Q: How can a small helical protein grip a surface where acidic side chains lie among hydrophobic patches, and any polar group it buries needs a new partner to replace water?

A: That is the problem posed by this site on a cupin-superfamily mannose-6-phosphate isomerase from Saccharopolyspora. The structures and effects discussed here all come from computer modelling of the interface, not from measurement.

Q: The target sequence is: MTARAVVVHAGDAEIIQAGTTQTLLADSSATGGVTGANLISIPAGGDGAHPHVHEKSAEVFYVLDGAMEILLDDRIETVGKGGFVVVPPGVPHAFAATADSAVEIFIYIAPGVDRFDFFRLLQRITRGEEPESALEDVQDRYDVHFTTSPVWDAAGRR

The starting minibinder, with 65 residues, is: MEPSLEELVELYREYREATIIVAAGGPGASEEDRRRAERLYRRLRRWLIIPFVSQQLRRLAAQPR

Predicted complex (target, then binder):
Amino acid sequence: MTARAVVVHAGDAEIIQAGTTQTLLADSSATGGVTGANLISIPAGGDGAHPHVHEKSAEVFYVLDGAMEILLDDRIETVGKGGFVVVPPGVPHAFAATADSAVEIFIYIAPGVDRFDFFRLLQRITRGEEPESALEDVQDRYDVHFTTSPVWDAAGRR
Amino acid sequence: MEPSLEELVELYREYREATIIVAAGGPGASEEDRRRAERLYRRLRRWLIIPFVSQQLRRLAAQPR
């Protein structure tokens, strides 16, 4: 059985609105488990993701526009347009737009984990269709293991 | 069971203060300071992991009381 190429033309992808705007490109099942990919747009001063770890996948960030602040283990980097980040499995990370600029980021993971249902859940919660408590059991399912970072939380004053 | 927005913002301020203390202590942060920050986190986590909510809490907590 041969894997098939995936093509998503501009304007055809599913859009998720949950304070951020995510463009859902290819989930793991669509790629035969080799990768998953999405775009995320974060408004100025907005958060992208709370500190967390992926145990199975590396996560790649490529900044398409603006700049992001990203927690990498115990340090924070500001990465602008054209910047590239690889977060290996096991490395704590979080990211956000800068206080004064929105950011647009291409995100891809390898190997893939089906994760688009997690984003769809976030949208339903933002719409008031599900309680925030629906997120209590998702960590193993989506390989998103939330953690704390005093460095990240202290820096969020900006 | 659900806190008001005002209650969440104040809880978030307490959490921010607790994390600042832990960060300032580095390796020398006290066990009591770490436990306080952890207890506050457990009360806030389900809101902190939602980007829209965490953004609003951070924004509101930065305003003068």

With I49→L, would the binder hold the target more firmly?

A: No, it is predicted to hold less firmly. Binder I49, in helix 2, rests against target H50, L135 and F146, and the leucine variant has no reliable placement. Leucine is just as hydrophobic but branches farther from the backbone, so shape probably matters. The starting design remains the parent, the best so far on which each candidate is built.

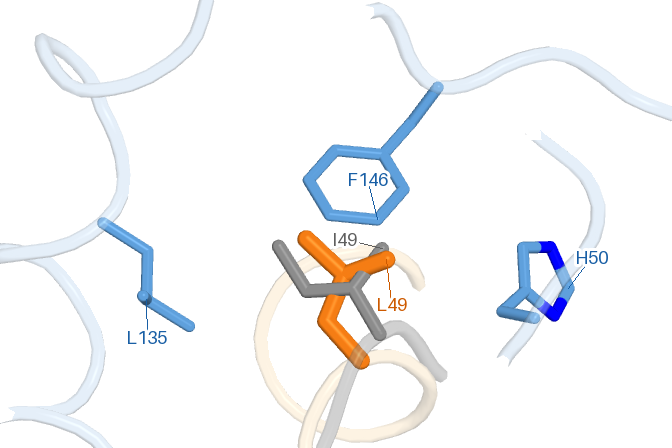
I49→L beside target H50, L135 and F146, with the old side chain gray, the new one orange and target residues blue. In every panel, a dashed line is a polar contact in that particular model; the description keeps to bonds found in a majority of the models.

Q: Does Y15→R gain or lose affinity?

A: It loses a great deal of predicted affinity. In helix 1, binder Y15 lies against target D153 and hydrogen-bonds to it. Arginine could in principle pair with that aspartate, yet no convincing complex emerges. Opposite charge apparently cannot replace the phenol.

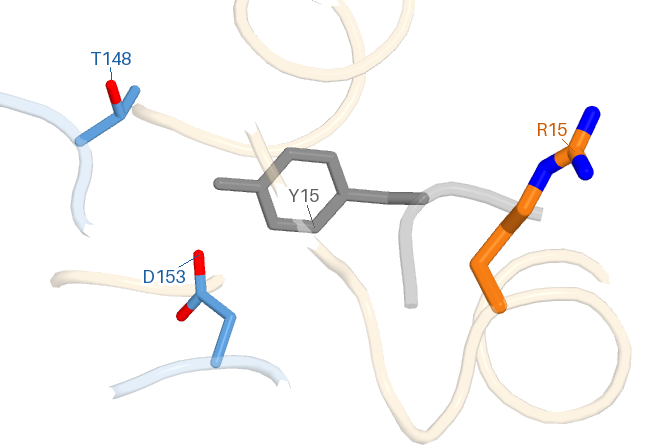
Y15→R laid onto the parent's pose, with target T148 and D153.

Q: Does Y15→H retain, exceed or fall short of the parent's binding?

A: It falls far short in the model, with no dependable pose. Histidine offers a ring and a hydrogen-bond donor, but may be too short to reach target D153 as tyrosine does.

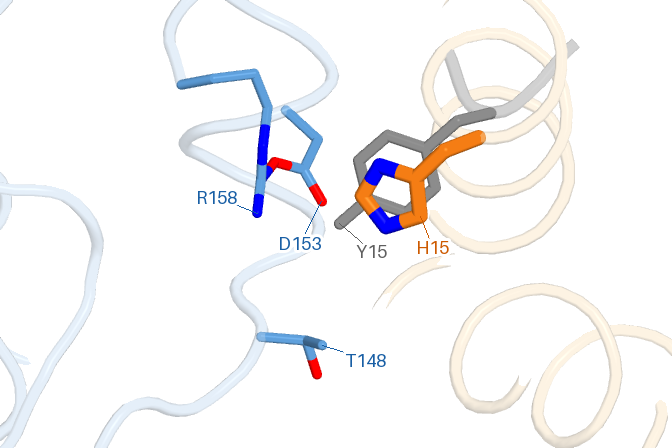
Y15→H with target T148, D153 and R158.

Q: If I introduce I50→N, does binding go down?

A: No, predicted binding holds about steady. Binder I50, in the loop after helix 2, touches target E132 and L135, while asparagine meets L122 instead. Binder Y41, R45 and R46 pick up contacts with target T147, F146 and S133 respectively, which may compensate. The parent keeps isoleucine.

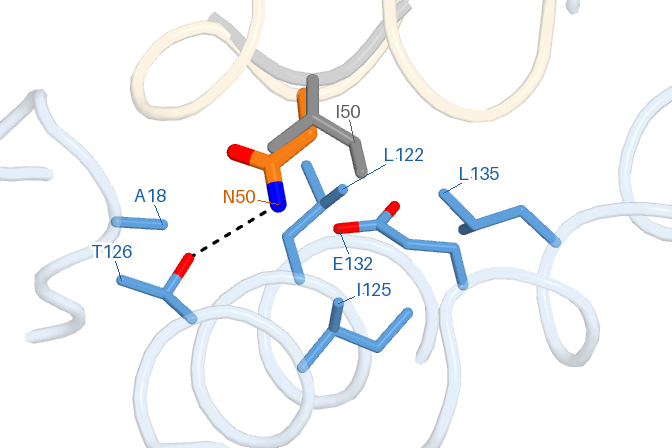
I50→N among target L122, I125, T126, E132 and L135.

Q: How does R46→E stack up against the parent?

A: It is predicted to be far behind. Binder R46, in helix 2, leans on target E132, and the variant finds no credible fit. Reversing the charge puts a carboxylate near target E132 and E136, so repulsion is a likely cause.

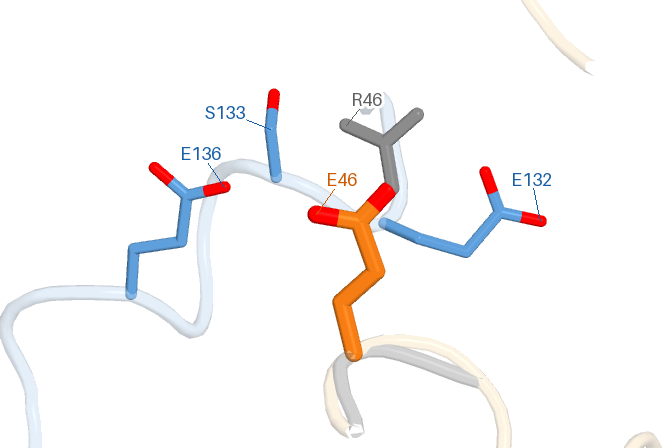
R46→E laid onto the parent's pose, with target E132, S133 and E136.

Q: Is complex formation favored or disfavored by L48→V?

A: It is strongly disfavored in the prediction. Binder L48, in helix 2, sits against target H50, but with valine the model cannot settle on a complex. Valine is shorter and branches next to the backbone, which may cost both reach and helix stability.

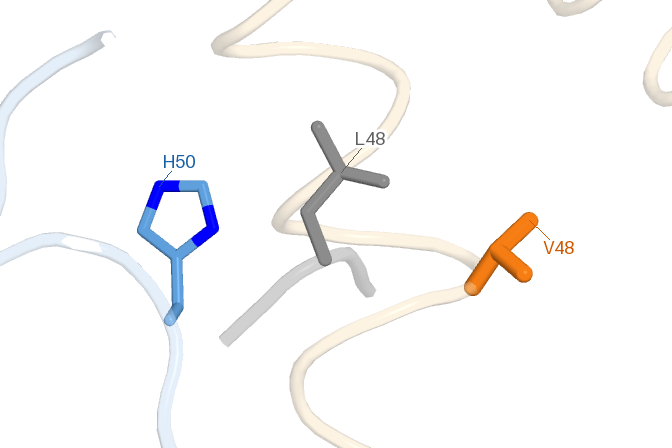
L48→V laid onto the parent's pose, with target H50.

Q: Would R16→K give a firmer hold?

A: No, the modelled hold is about as firm as before. Binder R16, in helix 1, hydrogen-bonds to the backbone of target D153 and A154 and lies along D153 and R157. Lysine only grazes D153, A154 and G156. Arginine's bonds therefore seem dispensable, at least when the positive charge remains. The parent keeps R16.

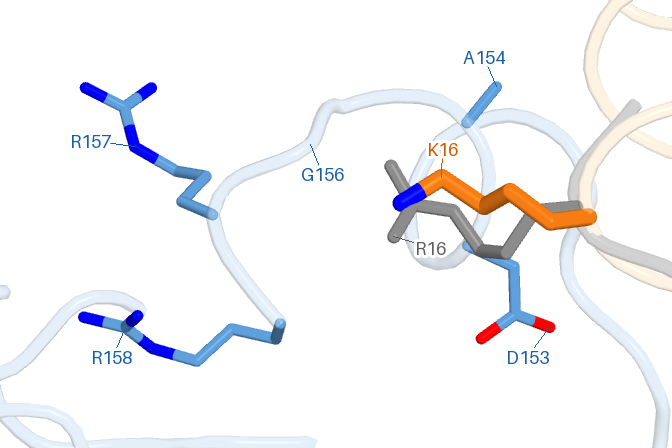
R16→K near target D153, A154, G156, R157 and R158.

Q: Is affinity gained or lost with Y41→W?

A: Neither; predicted affinity is roughly conserved. Binder Y41, in helix 2, hydrogen-bonds to target H50 and the T147 backbone, and contacts H50 and T148. Tryptophan gives up those bonds but spreads across H50, F146, T147 and T148, so broader packing may make up the difference. Binder R58 also comes near the like-charged target R158. Tyrosine stays.

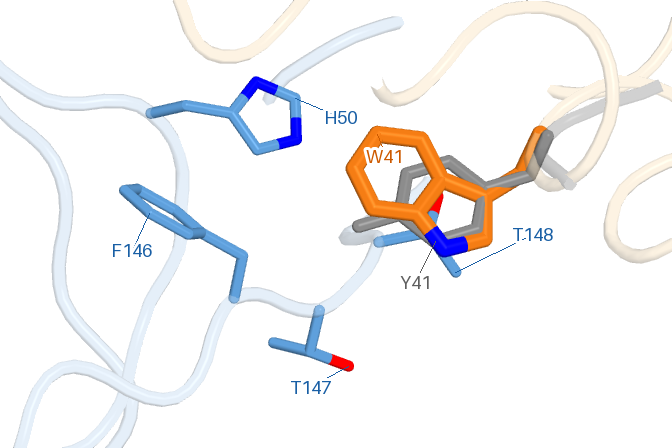
Y41→W against target H50, F146, T147 and T148.

Q: Does I49→V match the parent, exceed it or fall short?

A: It about matches the parent's predicted binding and is not adopted. Valine keeps target H50 and F146 but no longer reaches L135. It shares isoleucine's branching at the beta carbon, which leucine lacks, suggesting that this shape matters more than size.

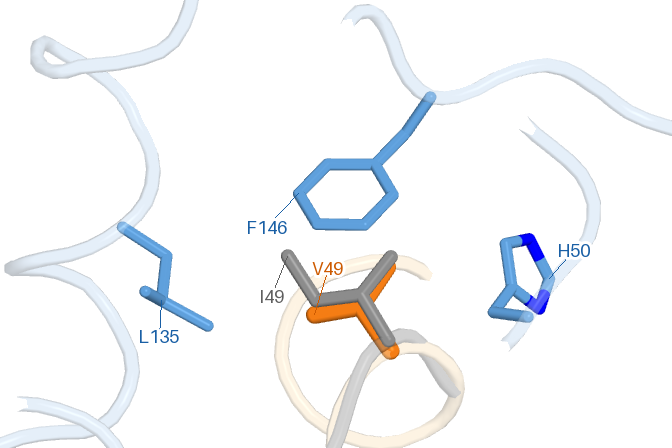
I49→V with target H50, L135 and F146.

Q: Does binding go down with P51→Q?

A: Yes, predicted binding drops sharply. Binder P51 begins helix 3 and nestles against target D47 and G48, whereas the glutamine variant has no trustworthy pose. Proline's ring restricts the backbone and may set the turn into that helix, a job flexible glutamine would do poorly.

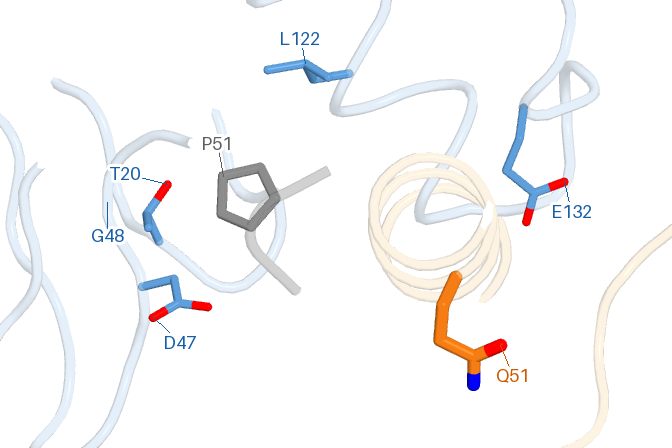
Binder P51→Q laid onto the parent's pose, with target T20, D47, G48, L122 and E132.

Q: Where does Y15→S stand against the parent?

A: It stands far behind by prediction, without a reliable complex. Serine keeps a hydroxyl but lacks the ring that carries it out to target D153. Together with arginine and histidine, this suggests the position needs tyrosine's combination of length, flat surface and donor.

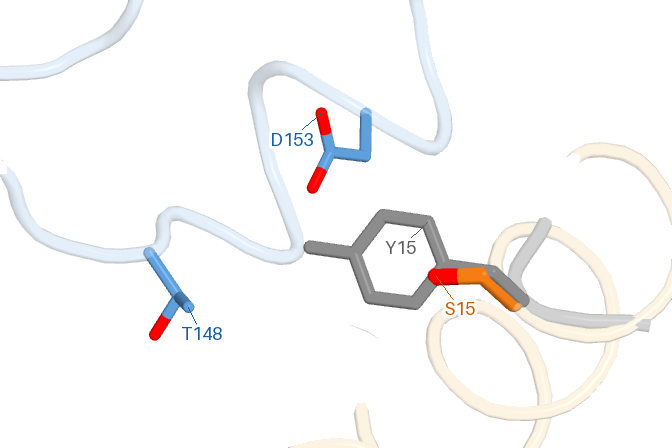
Y15→S laid onto the parent's pose, with target T148 and D153.

Q: Does L48→T favor or disfavor the complex?

A: It heavily disfavors the modelled complex, leaving the binder's placement uncertain. Threonine is short and beta-branched like valine, and probably cannot cover target H50 as leucine does. Its hydroxyl brings no rescue.

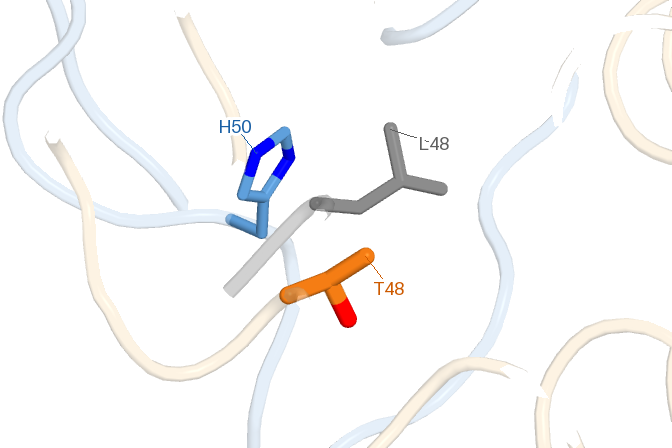
L48→T beside target H50.

Q: Would the binder hold more firmly with L48→Y?

A: Yes, it is predicted to hold more firmly. Tyrosine keeps leucine's contact with target H50, adds a backbone hydrogen bond to it, and extends to D153, which it both touches and hydrogen-bonds. A long ring tipped with a donor plausibly bridges these residues where shorter side chains cannot. Binder Y41 and I49 let go of target H50, while binder T19, Y41 and R46 gain target A154, T147 and S133 respectively. This candidate becomes the parent.

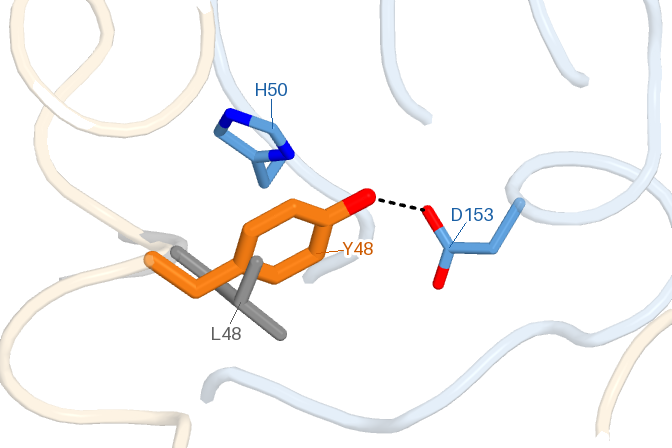
L48→Y with target H50 and D153.

Q: On this parent, does I49→L gain or lose affinity?

A: It loses heavily in predicted affinity. Binder I49 now contacts target L135 and F146, and leucine again yields no convincing pose. Its poor showing in both backgrounds supports a local preference for beta branching.

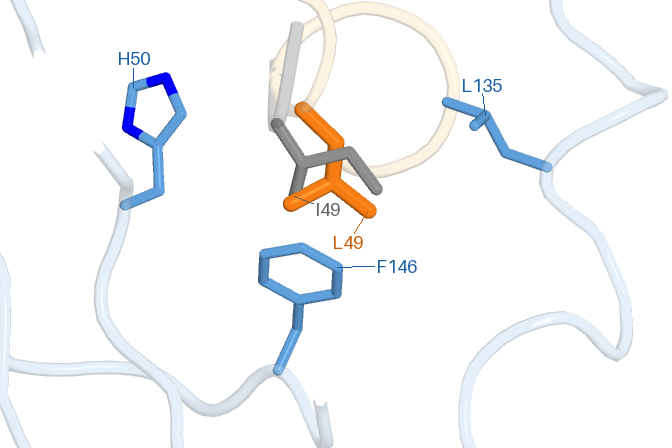
I49→L with target H50, L135 and F146.

Q: Does T19→A retain, exceed or fall short of the parent's binding?

A: It exceeds it in the model. Binder T19, in helix 1, touches target P150, D153 and A154, while alanine touches only P150. Losing contacts does not itself explain a gain. Alanine may stabilize the helix or ease crowding near D153, which binder Y15 and Y48 both engage. A19 joins Y48 in the parent.

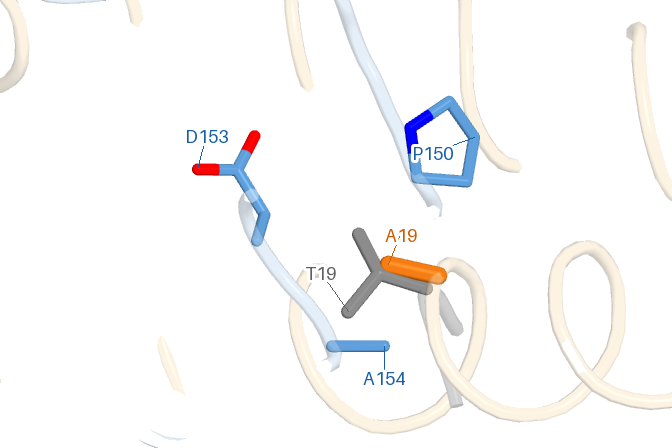
T19→A facing target P150, D153 and A154.

Q: If I introduce Y41→T, does binding drop?

A: Yes, it is expected to drop steeply, and no dependable pose remains. In this parent, binder Y41 lies across target T147 and T148 and hydrogen-bonds to the T147 backbone. Since tryptophan is tolerated in the starting design without that bond, the missing aromatic surface is the likelier cause.

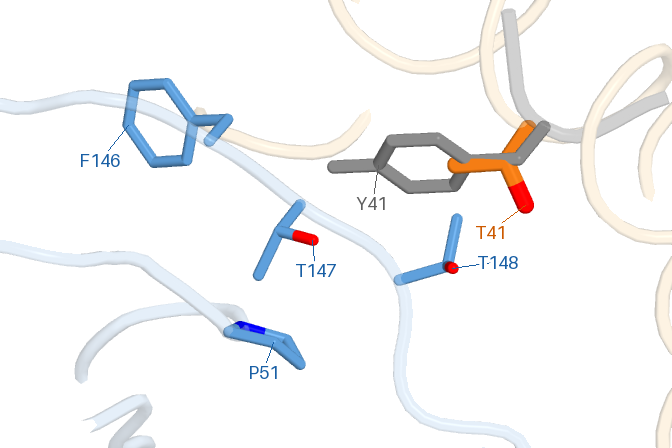
Y41→T with target P51, F146, T147 and T148.

Q: How does R45→I compare with the parent?

A: It comes out far behind in predicted binding. Binder R45, in helix 2, lies against target F146, and the isoleucine variant cannot be placed with confidence. A hydrophobic residue might seem to suit phenylalanine, but arginine's reach, or its charge on this acidic surface, probably matters more.

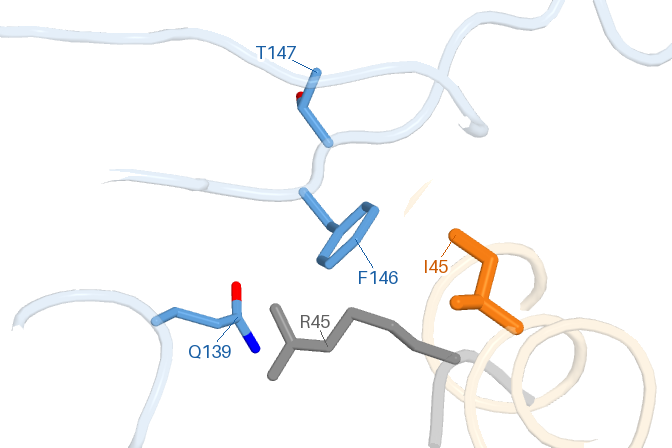
R45→I laid onto the parent's pose, with target Q139, F146 and T147.

Q: Is complex formation favored or disfavored by A19→W?

A: The model strongly disfavors it and gives no credible arrangement. Binder A19 sits against target P150, where an indole ring probably has no room. That fits with alanine outperforming threonine.

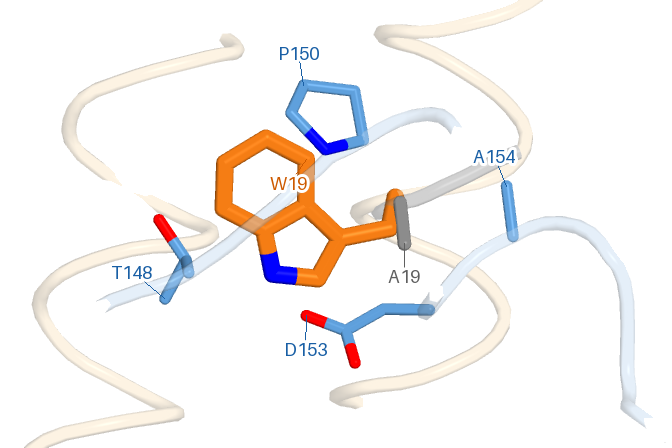
A19→W with target T148, P150, D153 and A154.

Q: Would V53→R make the hold firmer?

A: Yes, the predicted hold is firmer. Binder V53, in helix 3, only brushes target E132, whereas arginine forms a salt bridge with it. Binder R45 gains a salt bridge to target E136, and binder I49 now touches E136 too. Binder R46 loses its packing against both glutamates, and binder S54 its packing against target H50. Better charge pairing along this acidic helix is the likely benefit, and R53 is carried forward.

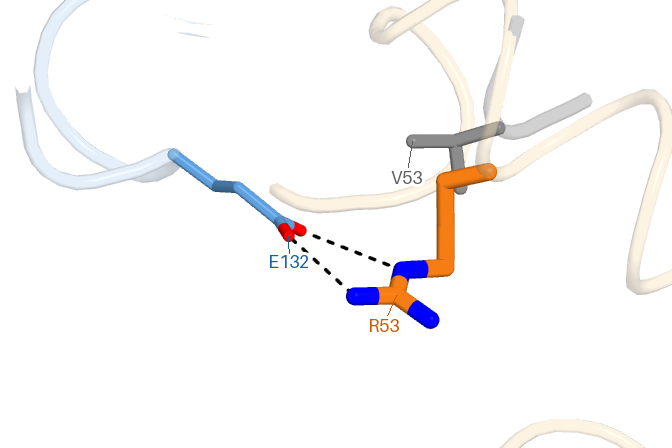
V53→R with target E132.

Q: Which design is best overall?

A: The one with the substitutions T19→A/L48→Y/V53→R. It is predicted to bind far better than the start, with a confidently modelled interface.

Its sequence is: MEPSLEELVELYREYREAAIIVAAGGPGASEEDRRRAERLYRRLRRWYIIPFRSQQLRRLAAQPR

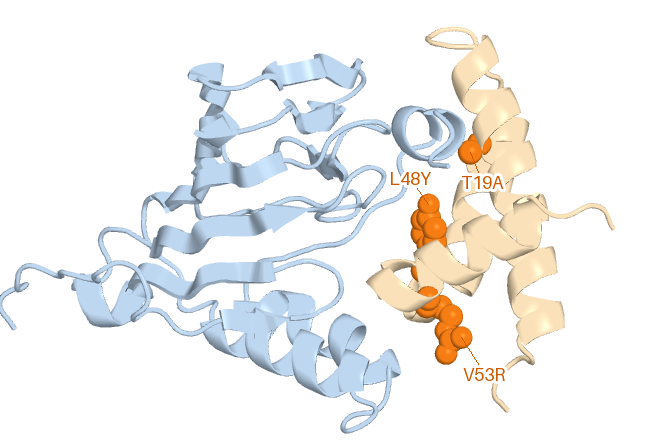
The final complex, with the target pale blue, the binder pale orange and side chains that differ from the start as orange spheres.

Q: What does this target want from a binder?

A: The predictions favor tyrosines at binder positions 15 and 48, both hydrogen-bonding to target D153, with Y15 also bonding to T148 and Y48 covering H50. They favor a large aromatic at 41 over target T147 and T148, a small residue at 19 against P150, and a beta-branched hydrophobe at 49 beside L135 and F146. Proline is preferred to glutamine at 51, where helix 3 begins.

The acidic target helix suits arginines, with binder R53 pairing with E132, and binder R45 and R46 with E136. Binder positions 16 and 50 look more forgiving, accepting lysine and asparagine respectively in the starting design.

The predictions argue against bulk at binder position 19, short side chains at 15, 41 or 48, arginine at 15, isoleucine at 45, leucine at 49, and negative charge at 46.